A nanobody against an actinomycete endoribonuclease

One glutamate stood out on the helical face of our target, an endoribonuclease from Actinomycetes. Side chains from both the loops and the framework of the starting nanobody gathered around it. All the structures and changes in binding described here came from computation, with nothing measured at the bench.

The target: MTNLAPASPAEARHPYSPVRSTEAGLVYISGQLGIVDGKVVDGGIVHETRQALANVRSKLASAGLELRHLVKITVYLASMDDRNAMDAIYQETLPEPLPARTCIAVAELPYKARVEFDAIAARD

The starting nanobody: DVQLVESGGGVVQPGGSLRLSCVASGYTSDIYIVGWYRQAPGKEREKVAHIWDDDEAMYADSAKGRFTISRDESKNTVYLQMNSLRPEDTAAYYCRAILDKNGKTYWGQGTLVTVSS

This is the structural model for those sequences.
Amino acid sequence: MTNLAPASPAEARHPYSPVRSTEAGLVYISGQLGIVDGKVVDGGIVHETRQALANVRSKLASAGLELRHLVKITVYLASMDDRNAMDAIYQETLPEPLPARTCIAVAELPYKARVEFDAIAARD
Amino acid sequence: DVQLVESGGGVVQPGGSLRLSCVASGYTSDIYIVGWYRQAPGKEREKVAHIWDDDEAMYADSAKGRFTISRDESKNTVYLQMNSLRPEDTAAYYCRAILDKNGKTYWGQGTLVTVSS
Repeated sequence: MTNLAPASPAEARHPYSPVRSTEAGLVYISGQLGIVDGKVVDGGIVHETRQALANVRSKLASAGLELRHLVKITVYLASMDDRNAMDAIYQETLPEPLPARTCIAVAELPYKARVEFDAIAARD
Repeated sequence: DVQLVESGGGVVQPGGSLRLSCVASGYTSDIYIVGWYRQAPGKEREKVAHIWDDDEAMYADSAKGRFTISRDESKNTVYLQMNSLRPEDTAAYYCRAILDKNGKTYWGQGTLVTVSS
């Protein structure tokens, strides 16, 4: 039996999986924004980065993982002007060894967010 | 601008304790994170611990269980309580502050900790 009853109406369904694991131990995490309760947090890039990384940590925890399991992160910024401020929070948050990284600016992010993190983790 | 002054370093024997202080002055209301870093001779500077303005703290693995970071907002001071010190903890310890508005970073001048017999 592979069919489960739908979650309650209060649980949003997305056209993607928040987290996907493979048998080889790779864990793919959908892009995370600095959102709480459907809204981008106040305070600009610094606060958004903290919240987005907290949301990555939460998704890792749902798969039994921690930030140390991250192997690749792609950073999407609304402006490269924000990279140094994002990096200040990023470097304080992530443990060594740091994951491989791509960082680019994009035309627009959902909710007019300033940053989004796309992450891949690997189990021990 | 923010100015950071560290104190509390010194020479201790293995197993000893020290409490470092980082006193902030200037535009301190904008400080979002204060962190402690250390640099041993010939090594790269490494994170030890940090504390957010809501008192959430994070520690490097080398510090967990032995070091405690805390802050006293009324004195604009962040502390690093270092217990069970080992020779490998010998380093210059630096305080770093990061502002919430733009992520601007400030460093203190450092305080020396030496752990030896």

Residues are numbered sequentially along each chain, without an antibody scheme, which makes that glutamate Glu92. The nanobody's Tyr37, Lys47 and His50 hydrogen-bonded to it, Arg96 formed a salt bridge with it, and Ile33 and Ile98 lay against it. Nearby, target Arg50 met the binder's Tyr32, Trp52, Asp54 and Glu56. Each variant was made by mutating the best nanobody so far, the incumbent, and was compared with it.

Let us begin with Ile33Arg + Ile98Leu + Gly103Gln, whose predicted effect was strongly negative. Both isoleucines had rested against target Glu92, and Ile98 against Ala88 too, while Gly103 had grazed target Val46, Ala85 and Ala88. The variant could not be placed reliably on the target. Arginine might seem a natural partner for glutamate, but it may have crowded an already occupied site. The blame could equally lie with the other mutations.

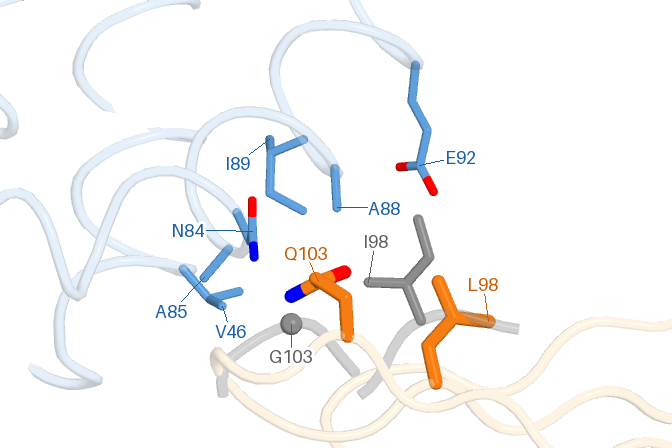
Gly103Gln and Ile98Leu near target Ala85, Ala88 and Glu92, with old side chains in gray, new ones in orange and target residues in blue. These views use one predicted model apiece and draw its polar contacts as dashes; the text counts only contacts that most of the models share.

Glu56Asp + Thr105Pro had a negative predicted effect. Glu56 had formed salt bridges with target Arg50 and Arg57, whereas Thr105 had only brushed target Ala88. No dependable complex emerged. Aspartate keeps the charge but is a carbon shorter, so it may have fallen short of the arginines, and proline may have strained the binder's CDR3 loop.

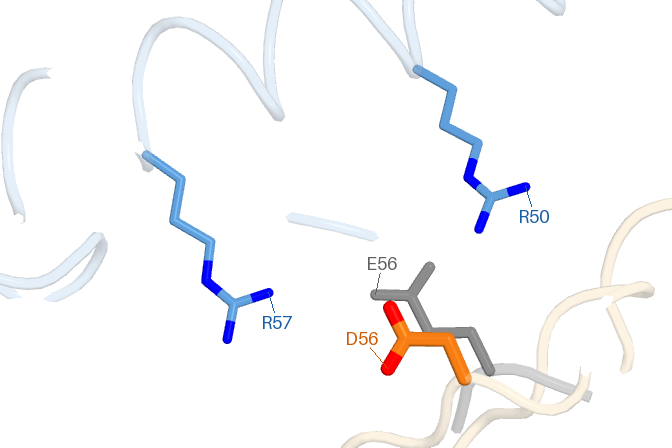
Glu56Asp beside target Arg50 and Arg57.

For Asn102Ser, the predicted effect was neutral. The asparagine had skimmed target Val46 and Ala85, and serine still skimmed Ala85. Exchanging small polar side chains at the rim apparently mattered little, and the starting design remained the incumbent.

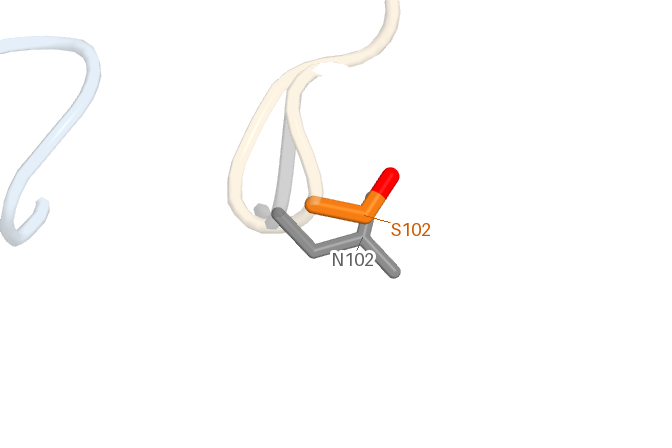
Asn102Ser, with no target residue near enough to draw.

Asp55Gly + Thr105Ser also came out neutral in the prediction. Position 55 had no lasting contact with the target in either form, and serine gave up the threonine's faint touch on target Ala88. Elsewhere, binder Asp53 gained a salt bridge with target Arg50, but this brought no overall advantage, and neither mutation was kept.

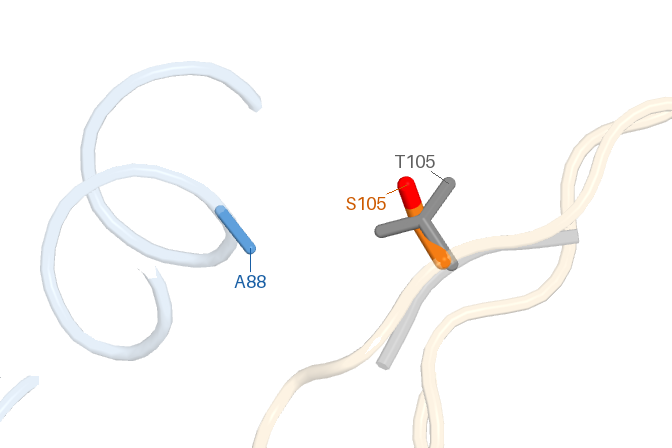
Thr105Ser next to target Ala88.

With Asp54Asn + Asp100Gly + Gly103Tyr, the predicted effect was sharply negative. Asp54 had paired with target Arg50, Asp100 had lightly touched target Gly43, Val46 and His47, and Gly103 had sat just at the surface. The variant's binding mode was unresolved. A lost charge, a floppier loop and a bulky ring in place of glycine were all plausible causes.

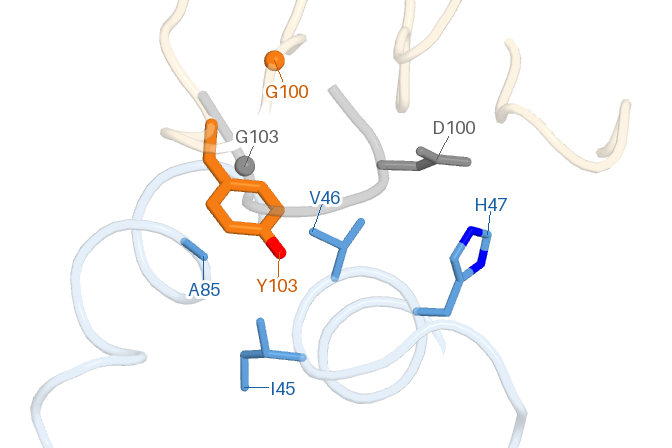
Gly103Tyr and Asp100Gly near target Val46, His47 and Ala85.

Next came Tyr32Glu + Arg96Asn, with a large negative predicted effect. Tyr32 had nestled against target Val46, His47, Arg50 and Ile89 and hydrogen-bonded to Arg50, while Arg96 had balanced the charge of target Glu92. There was no trustworthy structure to inspect afterwards. Glutamate was probably a poor substitute for a ring on that partly hydrophobic patch, and asparagine offered neither the reach nor the charge of arginine.

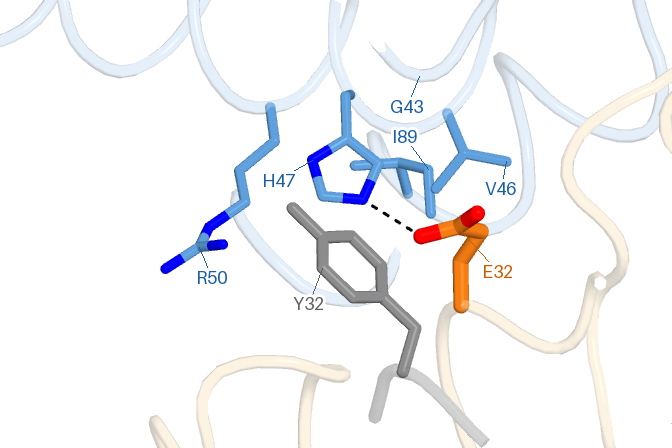
Tyr32Glu among target Val46, His47, Arg50 and Ile89.

The predicted effect of Asn102Tyr alone was strongly negative. The asparagine had made only glancing contact with target Val46 and Ala85, yet the variant found no convincing position on the target. The contacts did not explain this. Since serine had been tolerated here, the ring's bulk may have disturbed the loop.

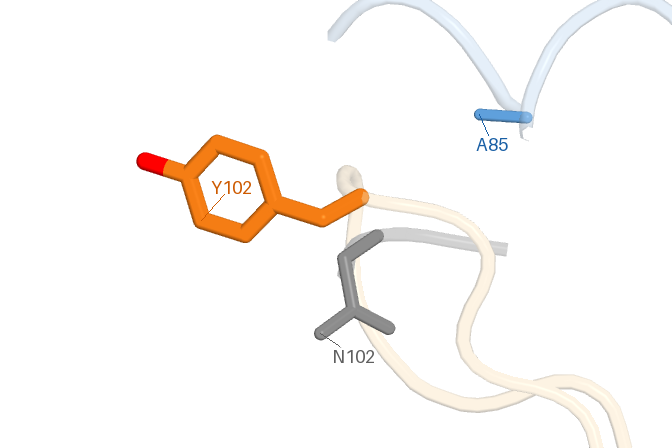
Asn102Tyr beside target Ala85.

Tyr32Arg + Gly103Asp produced a heavily negative predicted effect. It removed the ring that had covered target Val46 and Ile89 and put a charge where glycine had approached target Ala85 and Ala88. The resulting complex was too uncertain to read, although an arginine at position 32 could have been repelled by target Arg50.

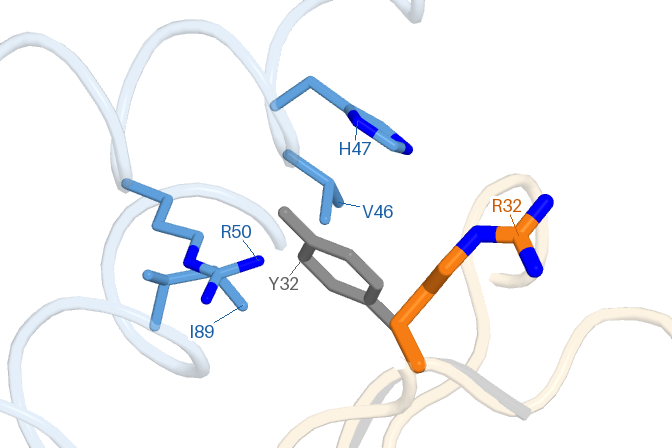
Tyr32Arg, with the variant laid onto the earlier design's pose, near target Val46, His47, Arg50 and Ile89.

For Tyr32Ile + Arg96Tyr + Gly103Asn, the prediction was again strongly negative, and no reliable arrangement was found. Isoleucine kept position 32 hydrophobic but lacked tyrosine's flat face and its hydrogen bond to target Arg50. The variant also sacrificed the salt bridge to target Glu92 and the glycine in CDR3, so no single cause could be picked out.

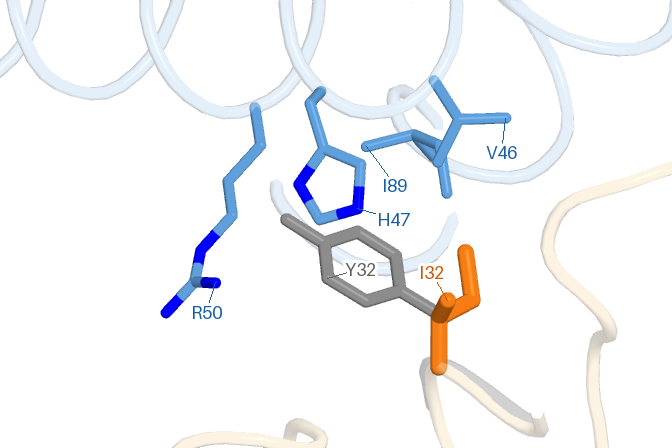
Tyr32Ile against target Val46, His47, Arg50 and Ile89.

His50Leu + Asp54Glu + Asp100Thr had a predicted effect that was negative by a wide margin. His50 had hydrogen-bonded to both the backbone and the side chain of target Glu92, which a leucine side chain cannot do. The other mutations lengthened a partner of target Arg50 and removed a charge near target His47. With no credible placement for the variant, the loss of polar bonding was only a likely contributor.

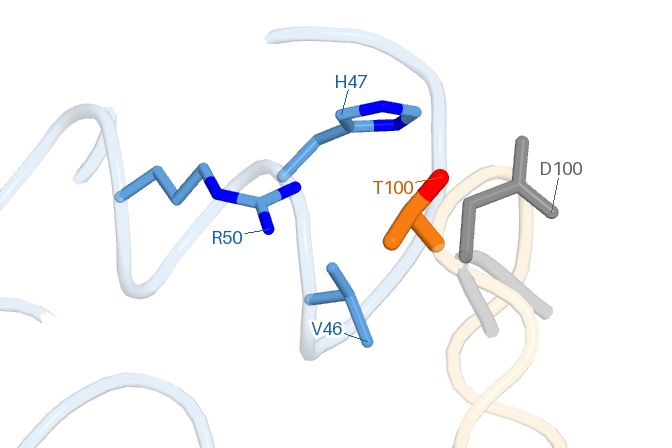
Asp100Thr near target Val46, His47 and Arg50.

Ile33Val gave a positive predicted effect. Valine lay against target Glu92 just as isoleucine had, and binder Ile98 now also reached target Ile89. Trimming one carbon while keeping a branched, hydrophobic side chain may have let the neighbouring residues settle closer to the helix. This variant became the incumbent.

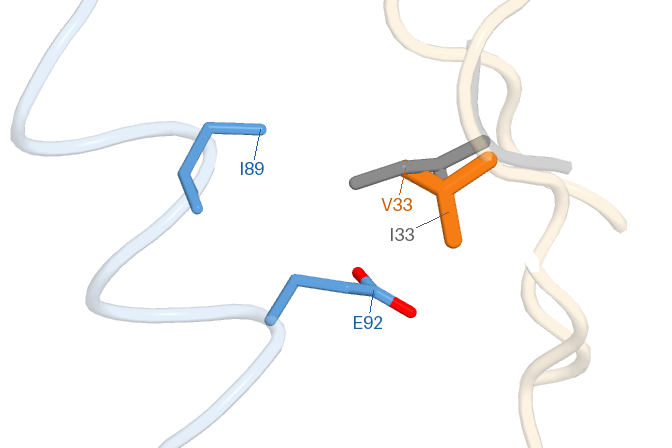
Ile33Val beside target Ile89 and Glu92.

On that background, the predicted effect of His50Asn + Arg96His was positive. Asn50 preserved the hydrogen bonds to the backbone and side chain of target Glu92 without pressing against it as histidine had. His96 replaced the salt bridge to that glutamate with a hydrogen bond.

The surrounding interface shifted too. Binder Trp52 gained packing with target Glu92, binder Met58 with target Thr93, and binder Asp100 with target His47. In exchange, binder Val33 and Lys47 lost their packing against Glu92, and Ile98 drew away from target Ile89. Smaller polar side chains may have satisfied the glutamate while allowing a better overall fit. Neither mutation was tested alone, and both were carried forward.

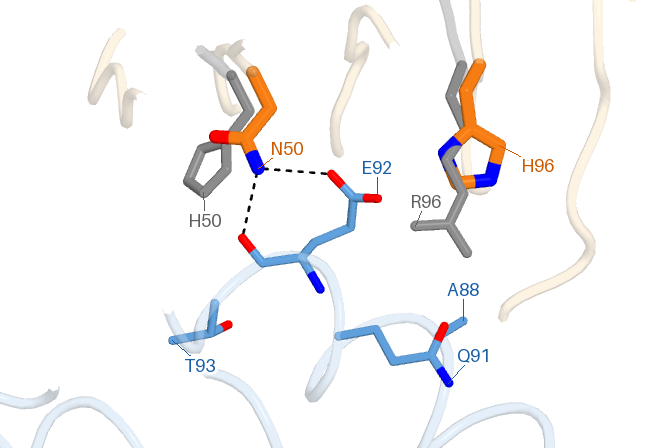
His50Asn and Arg96His around target Ala88, Gln91, Glu92 and Thr93.

Adding Lys101Arg + Gly103Ala had a neutral predicted effect. Neither lysine nor arginine at position 101 engaged the target steadily. Alanine turned the glycine's light touches into firmer contact with target Ala85, but that was not enough to displace the incumbent.

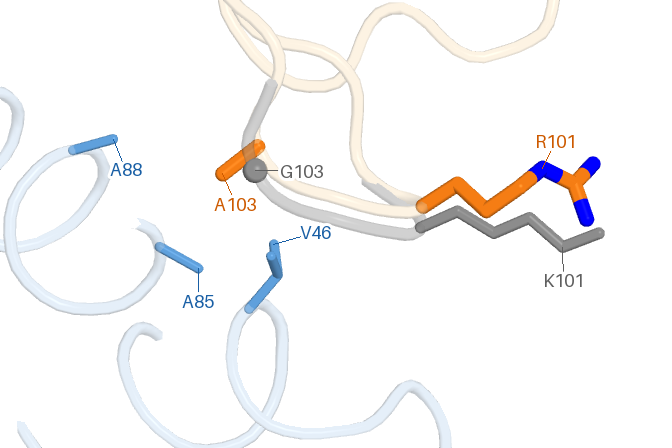
Gly103Ala and Lys101Arg near target Val46, Ala85 and Ala88.

Lys101Arg by itself was likewise predicted to be neutral. The charge was unchanged, and the side chain still had no stable partner on the target. The salt bridge between binder Asp53 and target Arg50 appeared again, once more without benefit, and the incumbent stayed.

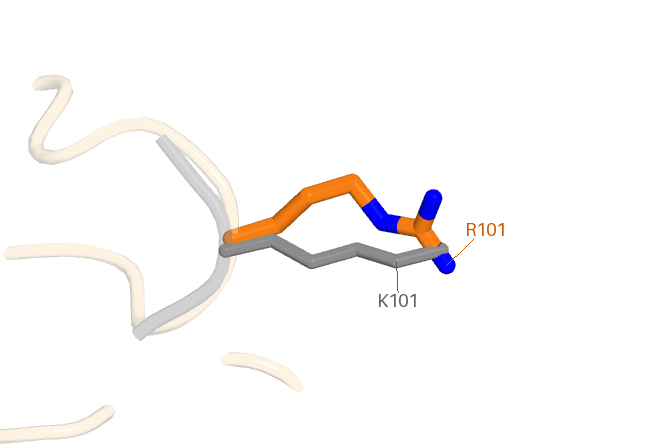
Lys101Arg, with no target residue close enough to show.

For Gly103Asp alone, the predicted effect was negative. Where glycine had grazed target Val46, Ala85 and Ala88, aspartate pressed against Ala85. Alanine had made that same contact without harm, which suggests that the cost lay in bringing a larger, charged group out of water and onto a nonpolar surface.

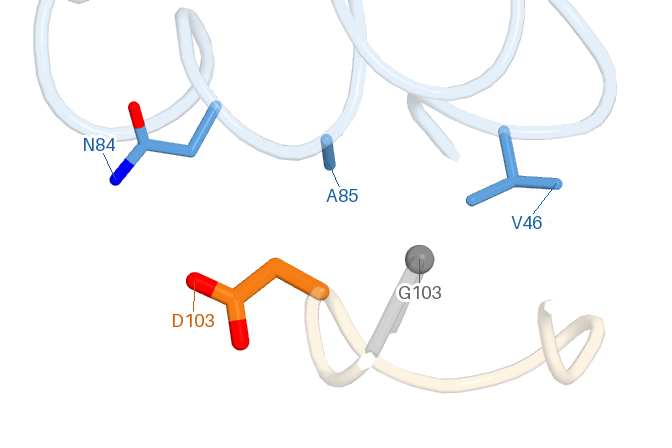
Gly103Asp beside target Val46, Asn84 and Ala85.

Tyr32Ser + Asn50His brought a strongly negative predicted effect. In the incumbent, Tyr32 still lay across target Val46, His47, Arg50 and Ile89, and Asn50 hydrogen-bonded to target Glu92. The variant had no well-defined place on the target. Serine was probably too small to cover the ring's patch. Histidine had been workable at position 50 before, which made it the lesser suspect, though it had not been tried alongside His96.

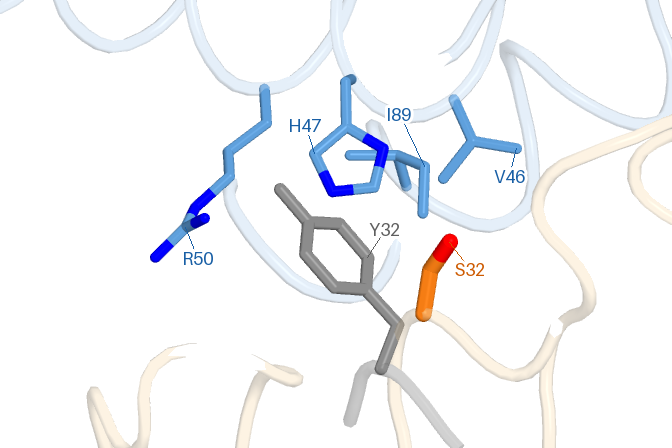
Tyr32Ser among target Val46, His47, Arg50 and Ile89.

With Leu99Asn + Lys101Arg + Gly103Ala, the predicted effect was positive, and all three mutations were kept. Asn99 only brushed target Val46, as leucine had, and Arg101 now brushed it too. Ala103 sat against target Ala85, and binder Asp100 gained a hydrogen bond to target His47. Because the other two mutations together had been neutral, Leu99Asn made the difference in this background. Its own contact hardly changed, so it may have acted through the shape of the loop, helping Asp100 into position.

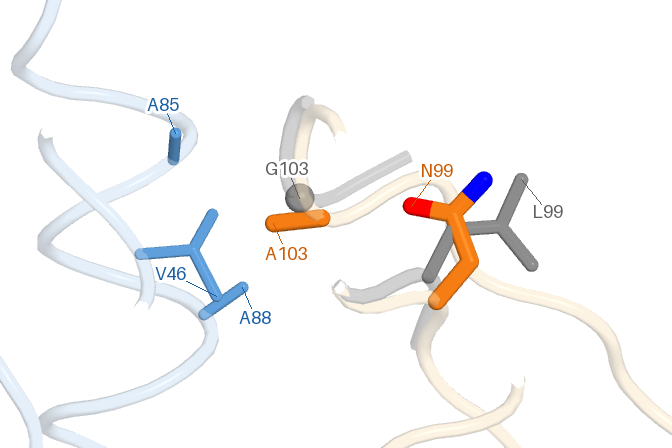
Gly103Ala and Leu99Asn near target Val46, Ala85 and Ala88.

That variant was the best design overall. It carried Ile33Val + His50Asn + Arg96His + Leu99Asn + Lys101Arg + Gly103Ala, whose combined predicted effect relative to the start was strongly positive, and its interface was modelled with confidence.

The final nanobody: DVQLVESGGGVVQPGGSLRLSCVASGYTSDIYVVGWYRQAPGKEREKVANIWDDDEAMYADSAKGRFTISRDESKNTVYLQMNSLRPEDTAAYYCHAINDRNAKTYWGQGTLVTVSS

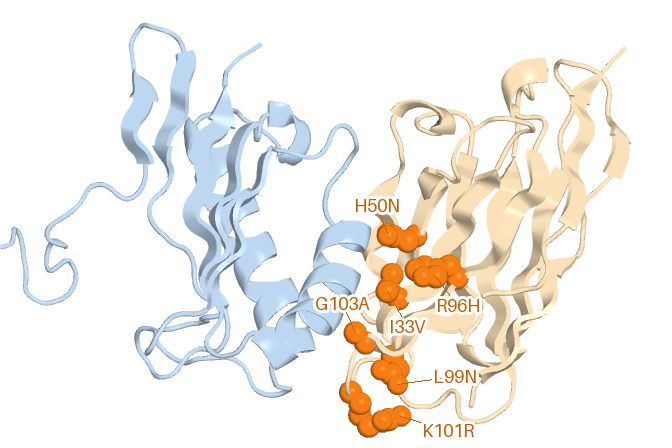
The whole final complex, with the target in pale blue, the binder in pale orange and the side chains that differ from the start as orange spheres.

So what did this target want from a binder? Around target Glu92, the predictions favored compact hydrogen-bonding partners: Asn50 and His96 as a pair, supported by the framework's Tyr37 and by Lys47, which held the nearby target backbone. A salt bridge from position 96 was dispensable. Binder Trp52, Met58 and Ile98 supplied the surrounding packing, and valine was preferred to isoleucine at position 33.

On the patch formed by target Val46, His47, Arg50 and Ile89, the predictions favored keeping the binder's aromatic Tyr32, with Asp54 and the longer Glu56 presenting negative charges to the target's arginines. Every variant that replaced one of these three fared worse, although each carried other mutations as well.

In the binder's CDR3, the favored combination was a polar Asn99, Asp100 bonded to target His47, and a small alanine at position 103 against target Ala85. Lysine and arginine looked interchangeable at position 101. The clearest things to avoid, each predicted to be harmful on its own, were a bulky tyrosine at position 102 and a charged aspartate at position 103.